# Tuning a minibinder against IscA, one side chain at a time

The target is IscA from Bacteroidota, an iron-binding protein involved in iron-sulfur cluster assembly.

Target sequence: MKIRIKDNSVRFRLTQSEVRDLGGHGIITSFTEFTDRPFIYIVEKTNGETLTASFVENKIVMQMPEKMVQELVNTDRVGFDGEAGVVKLLIEKDFVCLDNSVEDQSDNFPNPNMTC

Starting sequence of the 94-residue minibinder: NPSPEYDPMYIASIAAGGSPAYFRKALRLAEAYIRRARGALSRGERRRLARAIRFIRLTIEEARAEQGGSPEIAELLRRLREVRREFRELLRAQ

Folding the sequences together gives this model.
Amino acid sequence: MKIRIKDNSVRFRLTQSEVRDLGGHGIITSFTEFTDRPFIYIVEKTNGETLTASFVENKIVMQMPEKMVQELVNTDRVGFDGEAGVVKLLIEKDFVCLDNSVEDQSDNFPNPNMTC
Amino acid sequence: NPSPEYDPMYIASIAAGGSPAYFRKALRLAEAYIRRARGALSRGERRRLARAIRFIRLTIEEARAEQGGSPEIAELLRRLREVRREFRELLRAQ
Repeated sequence: MKIRIKDNSVRFRLTQSEVRDLGGHGIITSFTEFTDRPFIYIVEKTNGETLTASFVENKIVMQMPEKMVQELVNTDRVGFDGEAGVVKLLIEKDFVCLDNSVEDQSDNFPNPNMTC
Repeated sequence: NPSPEYDPMYIASIAAGGSPAYFRKALRLAEAYIRRARGALSRGERRRLARAIRFIRLTIEEARAEQGGSPEIAELLRRLREVRREFRELLRAQ
């Protein structure tokens, strides 16, 4: 799972299996193993109405409504947006990027016409 | 879709809950995965399971650092050592 943070903007990108796992398990987790403590980022399904997020200690948790999760899983919908105060949130499918040769993209969504 | 009991990254998601109840559940799922493994694990499966077990350790150690040592944390660390031993035995059997 990919995370991009730029100022007050947080974007998650999920591959095909990660979207499927979010739908099936209600949660998808990634972490970076910094020596002092791990950086943890999570998408979890909720009963809420809007896409929200929290940052508590070393964990970023994006809360994604059940209806949005089902739409992401079952349709060609690219993604959703939301807010956590002044922080803009985006979650979307991770599409194949033709100019990225160093990353394993075998699980990415097919998209020969879109640059990253 | 893979069953939760056969997905090491779901086990990591459970451990990310960060309480003793979540740690116990994650360790139980890891033990169940190891015991139900049939034949050889793929390289990808071995790496994901090793990473999930390492993440369980990292989260238990963080909880210990925040709360100090306790009988419950000591028990969880003992169970973790048993899970790691069983995993090594599984790898040798392949």

The site centres on target strands carrying Ile27, Thr29 and Phe31, bordered by His25 in a helix and by Glu33 and Arg37 in a loop. The binder faces it mainly with its first and third helices. Every structure and every effect on binding described here comes from computation, not from an experiment.

## 1. E62Y

Glu62, in the binder's third helix, forms a salt bridge with target Arg37 and a hydrogen bond with target Asn58. With E62Y, the binder ends up with worse predicted binding.

The candidate cannot be placed reliably on the target. Tyrosine is neutral, so losing the charge pair is a plausible cause. The starting design stays.

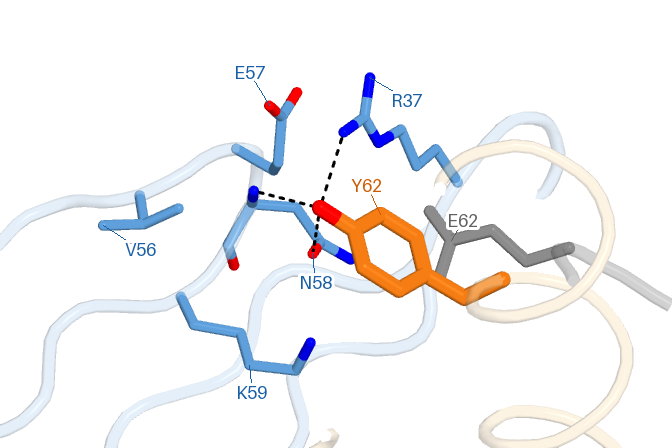
E62Y near target Arg37 and Asn58, with the old side chain in gray, the new one in orange and target residues in blue. Here and below, any dashes link polar atoms that lie close in one sampled model; only those that persist from model to model count as bonds in the text.

## 2. R54Q

Arg54, in the same binder helix, lies against target Glu33 and forms a salt bridge with it. Under R54Q, predicted affinity moves downward.

No dependable bound arrangement emerges. Glutamine can make hydrogen bonds but lacks the positive charge that probably suits Glu33. Arg54 is kept.

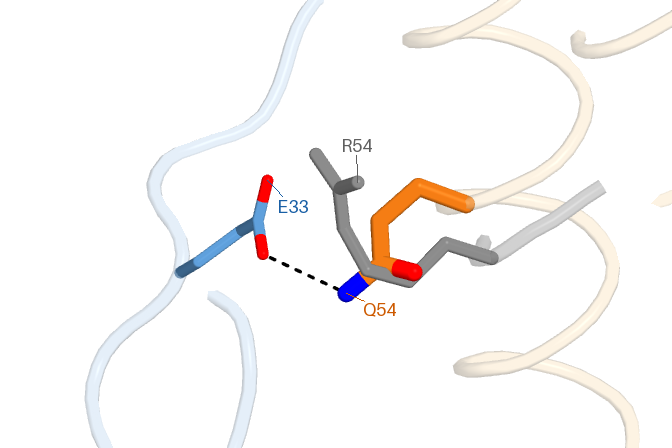
R54Q beside target Glu33.

## 3. G17L

Gly17, in the binder's first helix, only grazes target Lys59. If the binder is given G17L, it is expected to bind the target better.

Leu17 also just brushes Lys59, so the contacts do not explain the gain. Leucine favors a helix much more than glycine does and may steady this segment. This candidate becomes the best design so far.

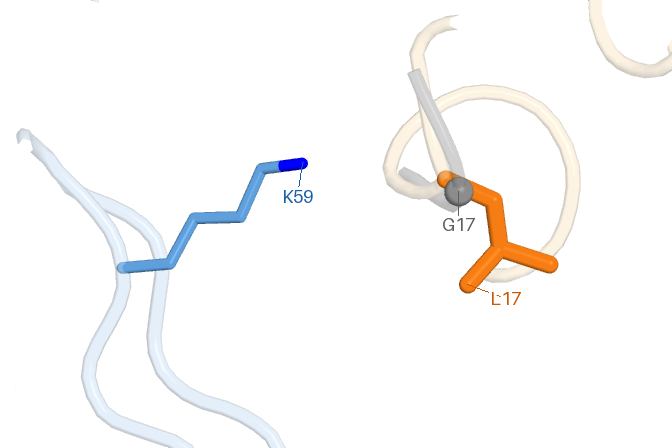
G17L beside target Lys59.

## 4. S13L

Ser13, one turn earlier in the binder, rests on target Ile27 and hydrogen-bonds to target Thr29. In this model, S13L appears to leave the binder much worse at binding.

The geometry of the complex becomes uncertain. Leucine removes the hydroxyl and adds bulk close to the target strand, and either could be responsible. Ser13 stays.

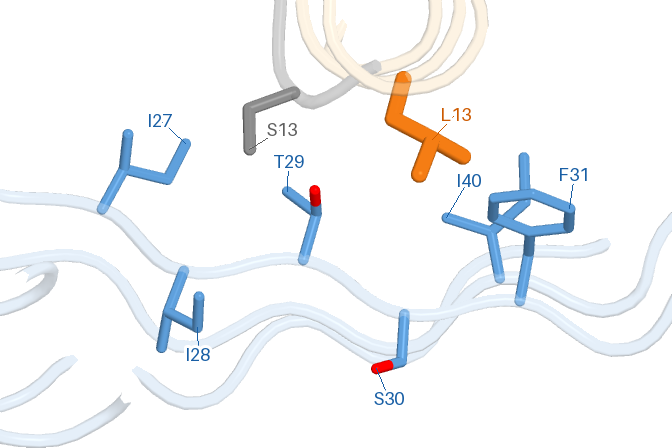
S13L among target Ile27, Thr29, Phe31 and Ile40.

## 5. R51K

Arg51, in the binder's third helix, leans on target Phe31 and hydrogen-bonds to its backbone. As for R51K, the binder ends up binding worse in the prediction.

Lys51 holds no lasting contact, although binder Pro4 and Asp7 now meet target His25. Since the charge is unchanged, arginine's reach and its hydrogen-bonding guanidinium group probably make the difference. The edit is dropped.

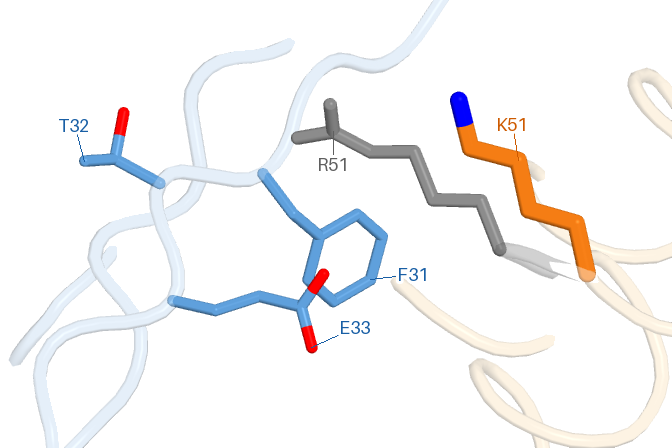
R51K near target Phe31, Thr32 and Glu33.

## 6. Y10K

Tyr10, in the binder's first helix, lies across target His25 and Ile27. Under Y10K, computed affinity moves sharply downward.

The binder finds no convincing placement. A flexible, charged lysine is probably a poor substitute for a broad ring covering both residues. Tyr10 is retained.

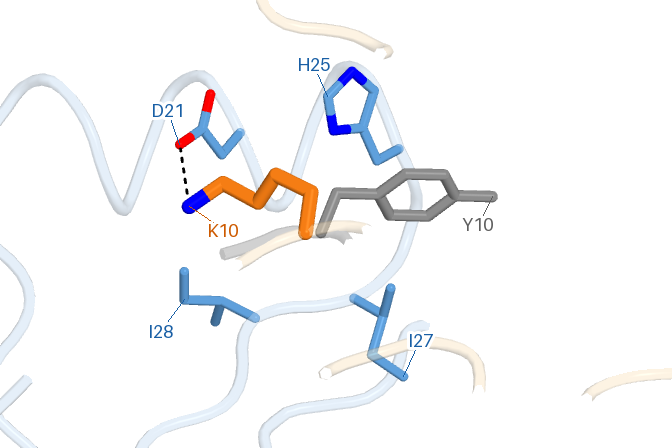
Y10K near target Asp21, His25 and Ile27.

## 7. L17V

Binder Leu17, carried forward in the first helix, makes only glancing contact with target Lys59. Given L17V, the binder is predicted to bind the target far worse.

There is no trustworthy complex to inspect. Valine branches next to the backbone and, like glycine, suits helices less well than leucine, so local shape may matter more than hydrophobicity alone. Leu17 stays.

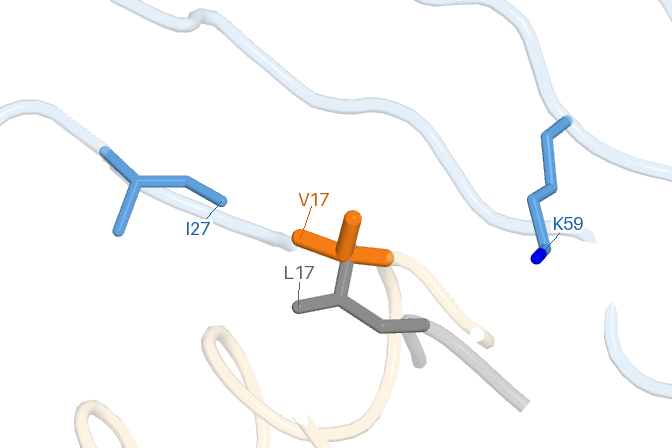
L17V near target Ile27 and Lys59.

## 8. Y10L

This candidate puts a nonpolar side chain where binder Tyr10 covers target His25 and Ile27. In this model, Y10L appears to leave the binder far worse at binding.

Its position on the target is again unresolved. Taken with the lysine result, this suggests that the patch needs tyrosine's flat ring, or possibly its hydroxyl. The edit is set aside.

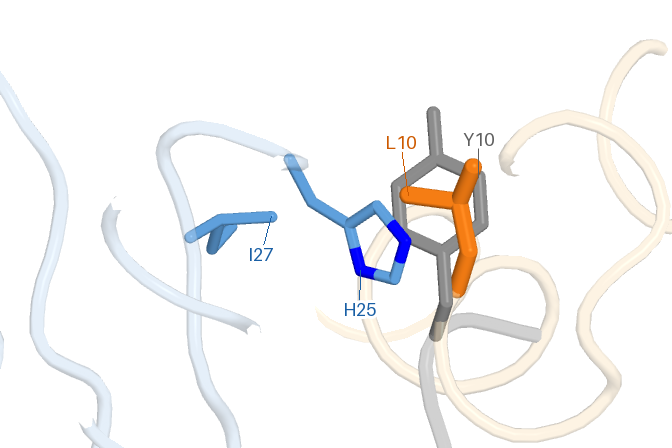
Y10L beside target His25 and Ile27.

## 9. S13A

Here binder Ser13, which touches target Ile27 and hydrogen-bonds to target Thr29, loses only its hydroxyl. With S13A, the binder ends up with weaker modelled binding.

Ala13 touches both residues but cannot make the side-chain hydrogen bond. Added contacts, from binder Pro4 and Asp7 to target His25 and from binder Leu17 to target Ile27, do not compensate. The hydroxyl seems useful in itself, and leucine's larger penalty may reflect crowding as well. Ser13 remains.

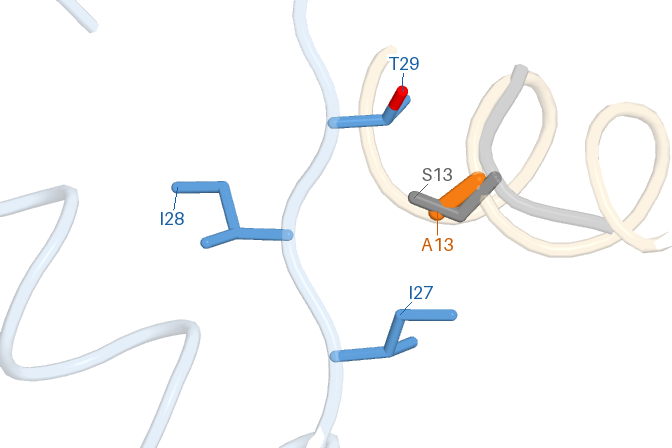
S13A beside target Ile27, Ile28 and Thr29.

## 10. A65R

Ala65, in the binder's third helix, has no persistent contact with the target. Under A65R, predicted affinity moves upward.

Arg65 hydrogen-bonds to the backbone of target Asp36 and lies along target Arg37, despite their like charges. The binder also shifts: its Pro4 and Asp7 meet target His25 and its Ala16 meets target Phe31, while its Arg51 leaves Phe31 and its Phe55 leaves target Ile40. Reaching the loop probably helps, though the shift may contribute too. This is now the best design so far.

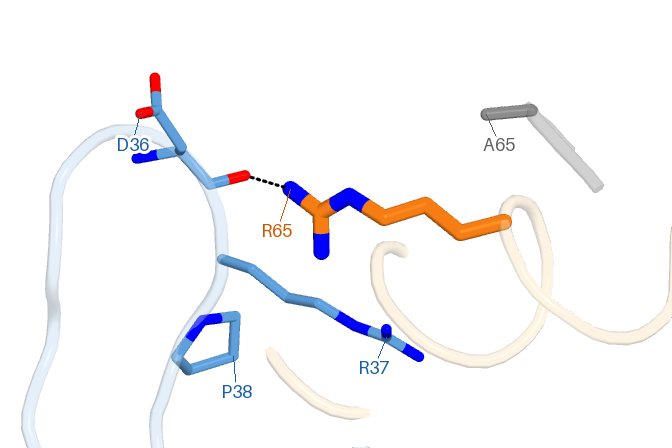
A65R beside target Asp36, Arg37 and Pro38.

## 11. A50E

Binder Ala50 sits in the third helix without a regular partner on the target. If the binder is given A50E, it is expected to bind about as well as before.

Glu50 finds no partner either, which probably explains the indifference. Binder Phe55 loses touch with target Ser30 at no evident cost. The edit is not carried forward.

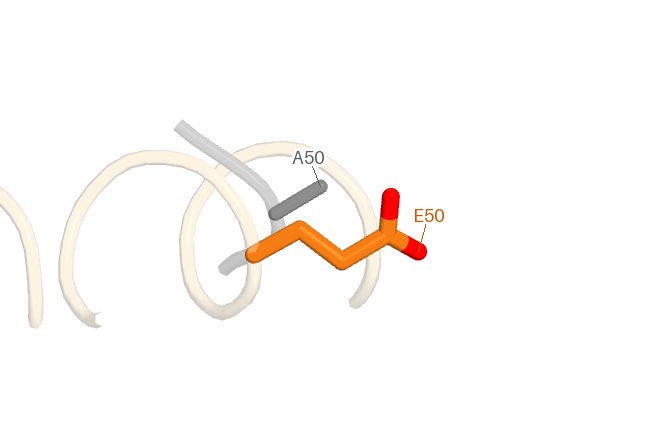
A50E, with no target residue close enough to be drawn.

## 12. F55L

Phe55, in the binder's third helix, presses against target Thr29, Ser30 and Phe31. In this model, F55L appears to leave the binder much better at binding.

Leu55 keeps contact with Thr29 and Phe31. Binder Arg51 and Arg54 now settle on target Phe31, and binder Leu58 on target Pro38. In exchange, binder Ala16 leaves Phe31, and two hydrogen bonds disappear: the backbone link between binder Leu17 and target Lys59, and the one from binder Glu62 to target Asn58. The smaller side chain may let the third helix sit more snugly. The best design so far now carries G17L+A65R+F55L.

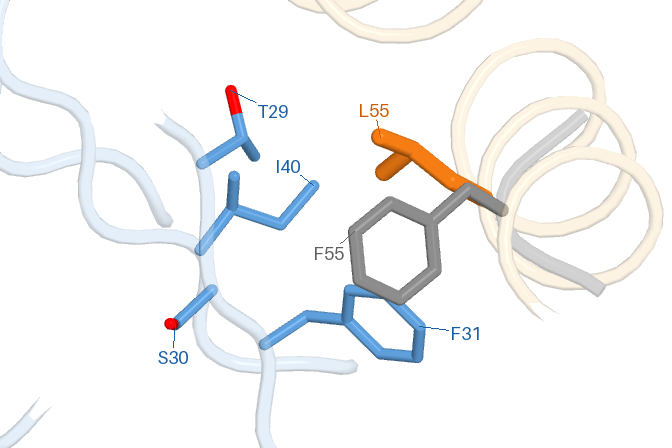
F55L among target Thr29, Ser30, Phe31 and Ile40.

## 13. L27I

Binder Leu27, in the second helix, makes no sustained contact with the target. As for L27I, the binder ends up with about the same predicted binding.

The isoleucine also stays out of the interface, where a swap between similar nonpolar residues is apparently tolerated. Leu27 is kept.

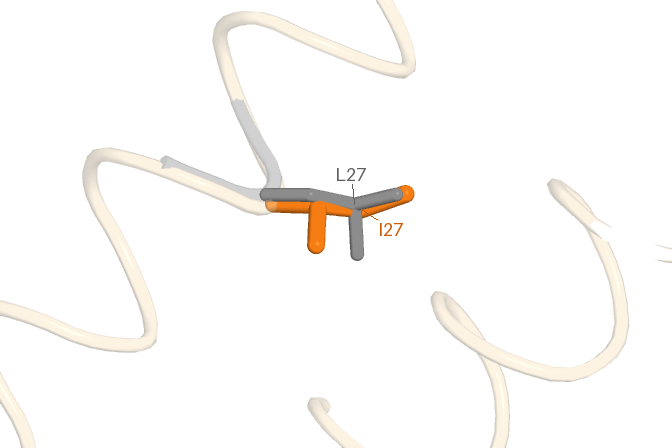
L27I, with no target residue near enough to show.

## 14. L55W

Binder Leu55 rests against target Thr29 and Phe31. Under L55W, modelled affinity moves steeply downward.

Trp55 touches both and adds target Ser30, while binder Ile14, Ala16 and Leu17 gain contacts with target Ile27, Phe31 and Val61, respectively. However, binder Arg51 and Arg54 come off Phe31, and binder Arg57 loses its salt bridge to target Glu33. As with phenylalanine, a large ring here seems to keep neighboring arginines from their partners. Leu55 stays.

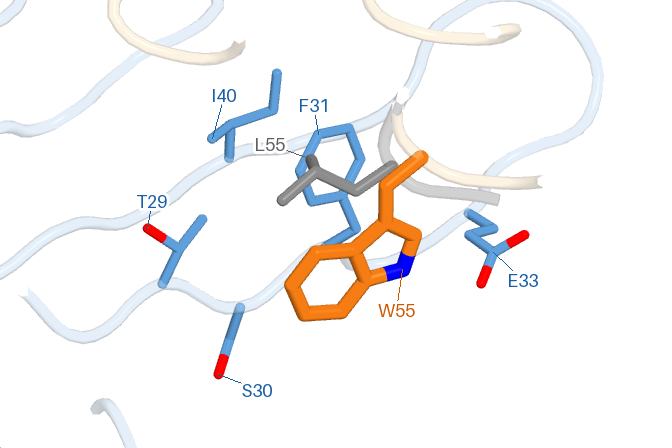
L55W among target Thr29, Ser30, Phe31 and Glu33.

## 15. S13Y

Binder Ser13 still sits against target Ile27 and hydrogen-bonds to target Thr29. Given S13Y, the binder is predicted to bind the target much worse.

Tyr13 spreads over target Asp21, His25, Ile27, Ile28 and Thr29, and its hydrogen bond goes to Asp21 instead. Binder Ala16 meets Thr29, and binder Glu62 regains its bond to target Asn58. Meanwhile, binder Leu17 and Tyr22 lose target Glu44, and binder Arg51 loses target Phe31. The bulky ring probably makes its own contacts at the expense of the wider fit. The edit is dropped.

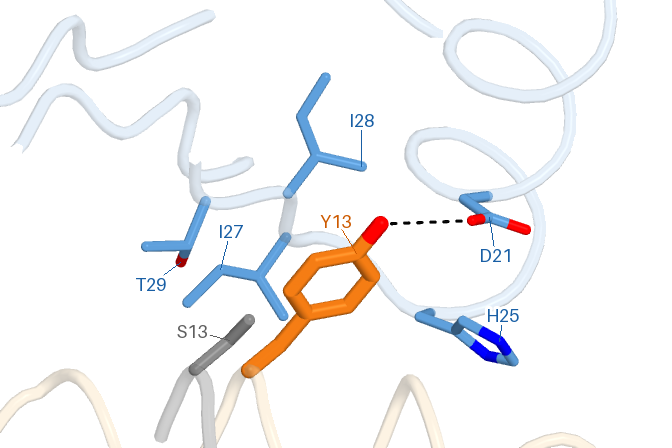
S13Y among target Asp21, His25, Ile27 and Thr29.

## 16. R48P

Arg48, in the binder's third helix, forms a salt bridge with target Asp21. In this model, R48P appears to leave the binder worse at binding.

Pro48 has no stable contact with the target. The lost charge pair is a likely cause, and proline may also disturb the helix. Arg48 is retained.

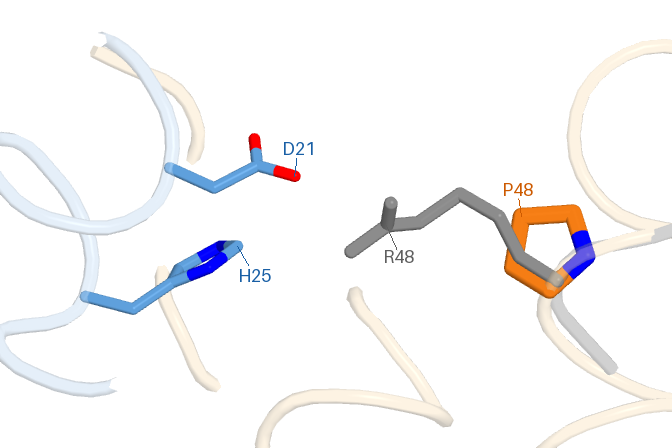
R48P near target Asp21 and His25.

## What this target wants from a binder

The best design overall carries G17L+A65R+F55L. It is predicted to bind far better than the starting design, and its interface is modelled with confidence.

Final sequence: NPSPEYDPMYIASIAALGSPAYFRKALRLAEAYIRRARGALSRGERRRLARAIRLIRLTIEEARREQGGSPEIAELLRRLREVRREFRELLRAQ

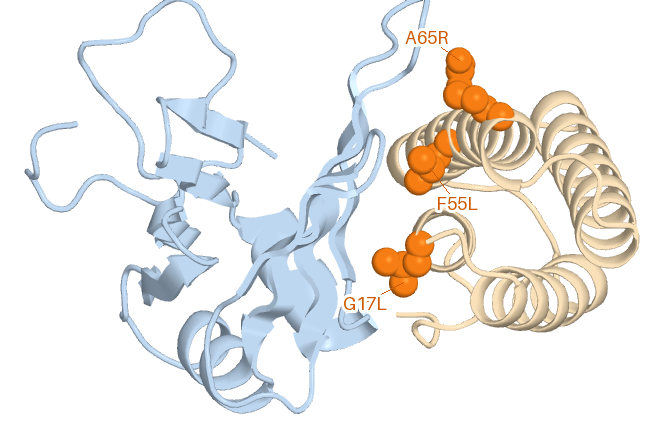
The whole final complex, with the target in pale blue, the binder in pale orange and the side chains changed by G17L+A65R+F55L as orange spheres.

On the binder's first helix, the predictions favor an aromatic Tyr10 over target His25 and Ile27, a small Ser13 whose hydroxyl can reach target Thr29, and a helix-friendly Leu17, which in the final complex lies against target Ile27, Ile42 and Glu44.

On the third helix, they favor a medium-sized, nonpolar Leu55 against target Thr29 and Phe31, with long charged side chains to either side. Binder Arg48 pairs with target Asp21, Arg51 rests on target Phe31, Arg54 pairs with target Glu33, Glu62 pairs with target Arg37, and Arg65 reaches the backbone of target Asp36.

The predictions argue against bulk or loss of the hydroxyl at binder position 13, large rings at 55, lysine or leucine at 10, glycine or valine at 17, lysine at 51, and removing the salt bridges at 48, 54 and 62. The edits at 27 and 50, which lack target contacts, change little. A side chain that touches more of the target does not necessarily improve predicted binding, so each edit is best judged together with what its neighbors gain and lose.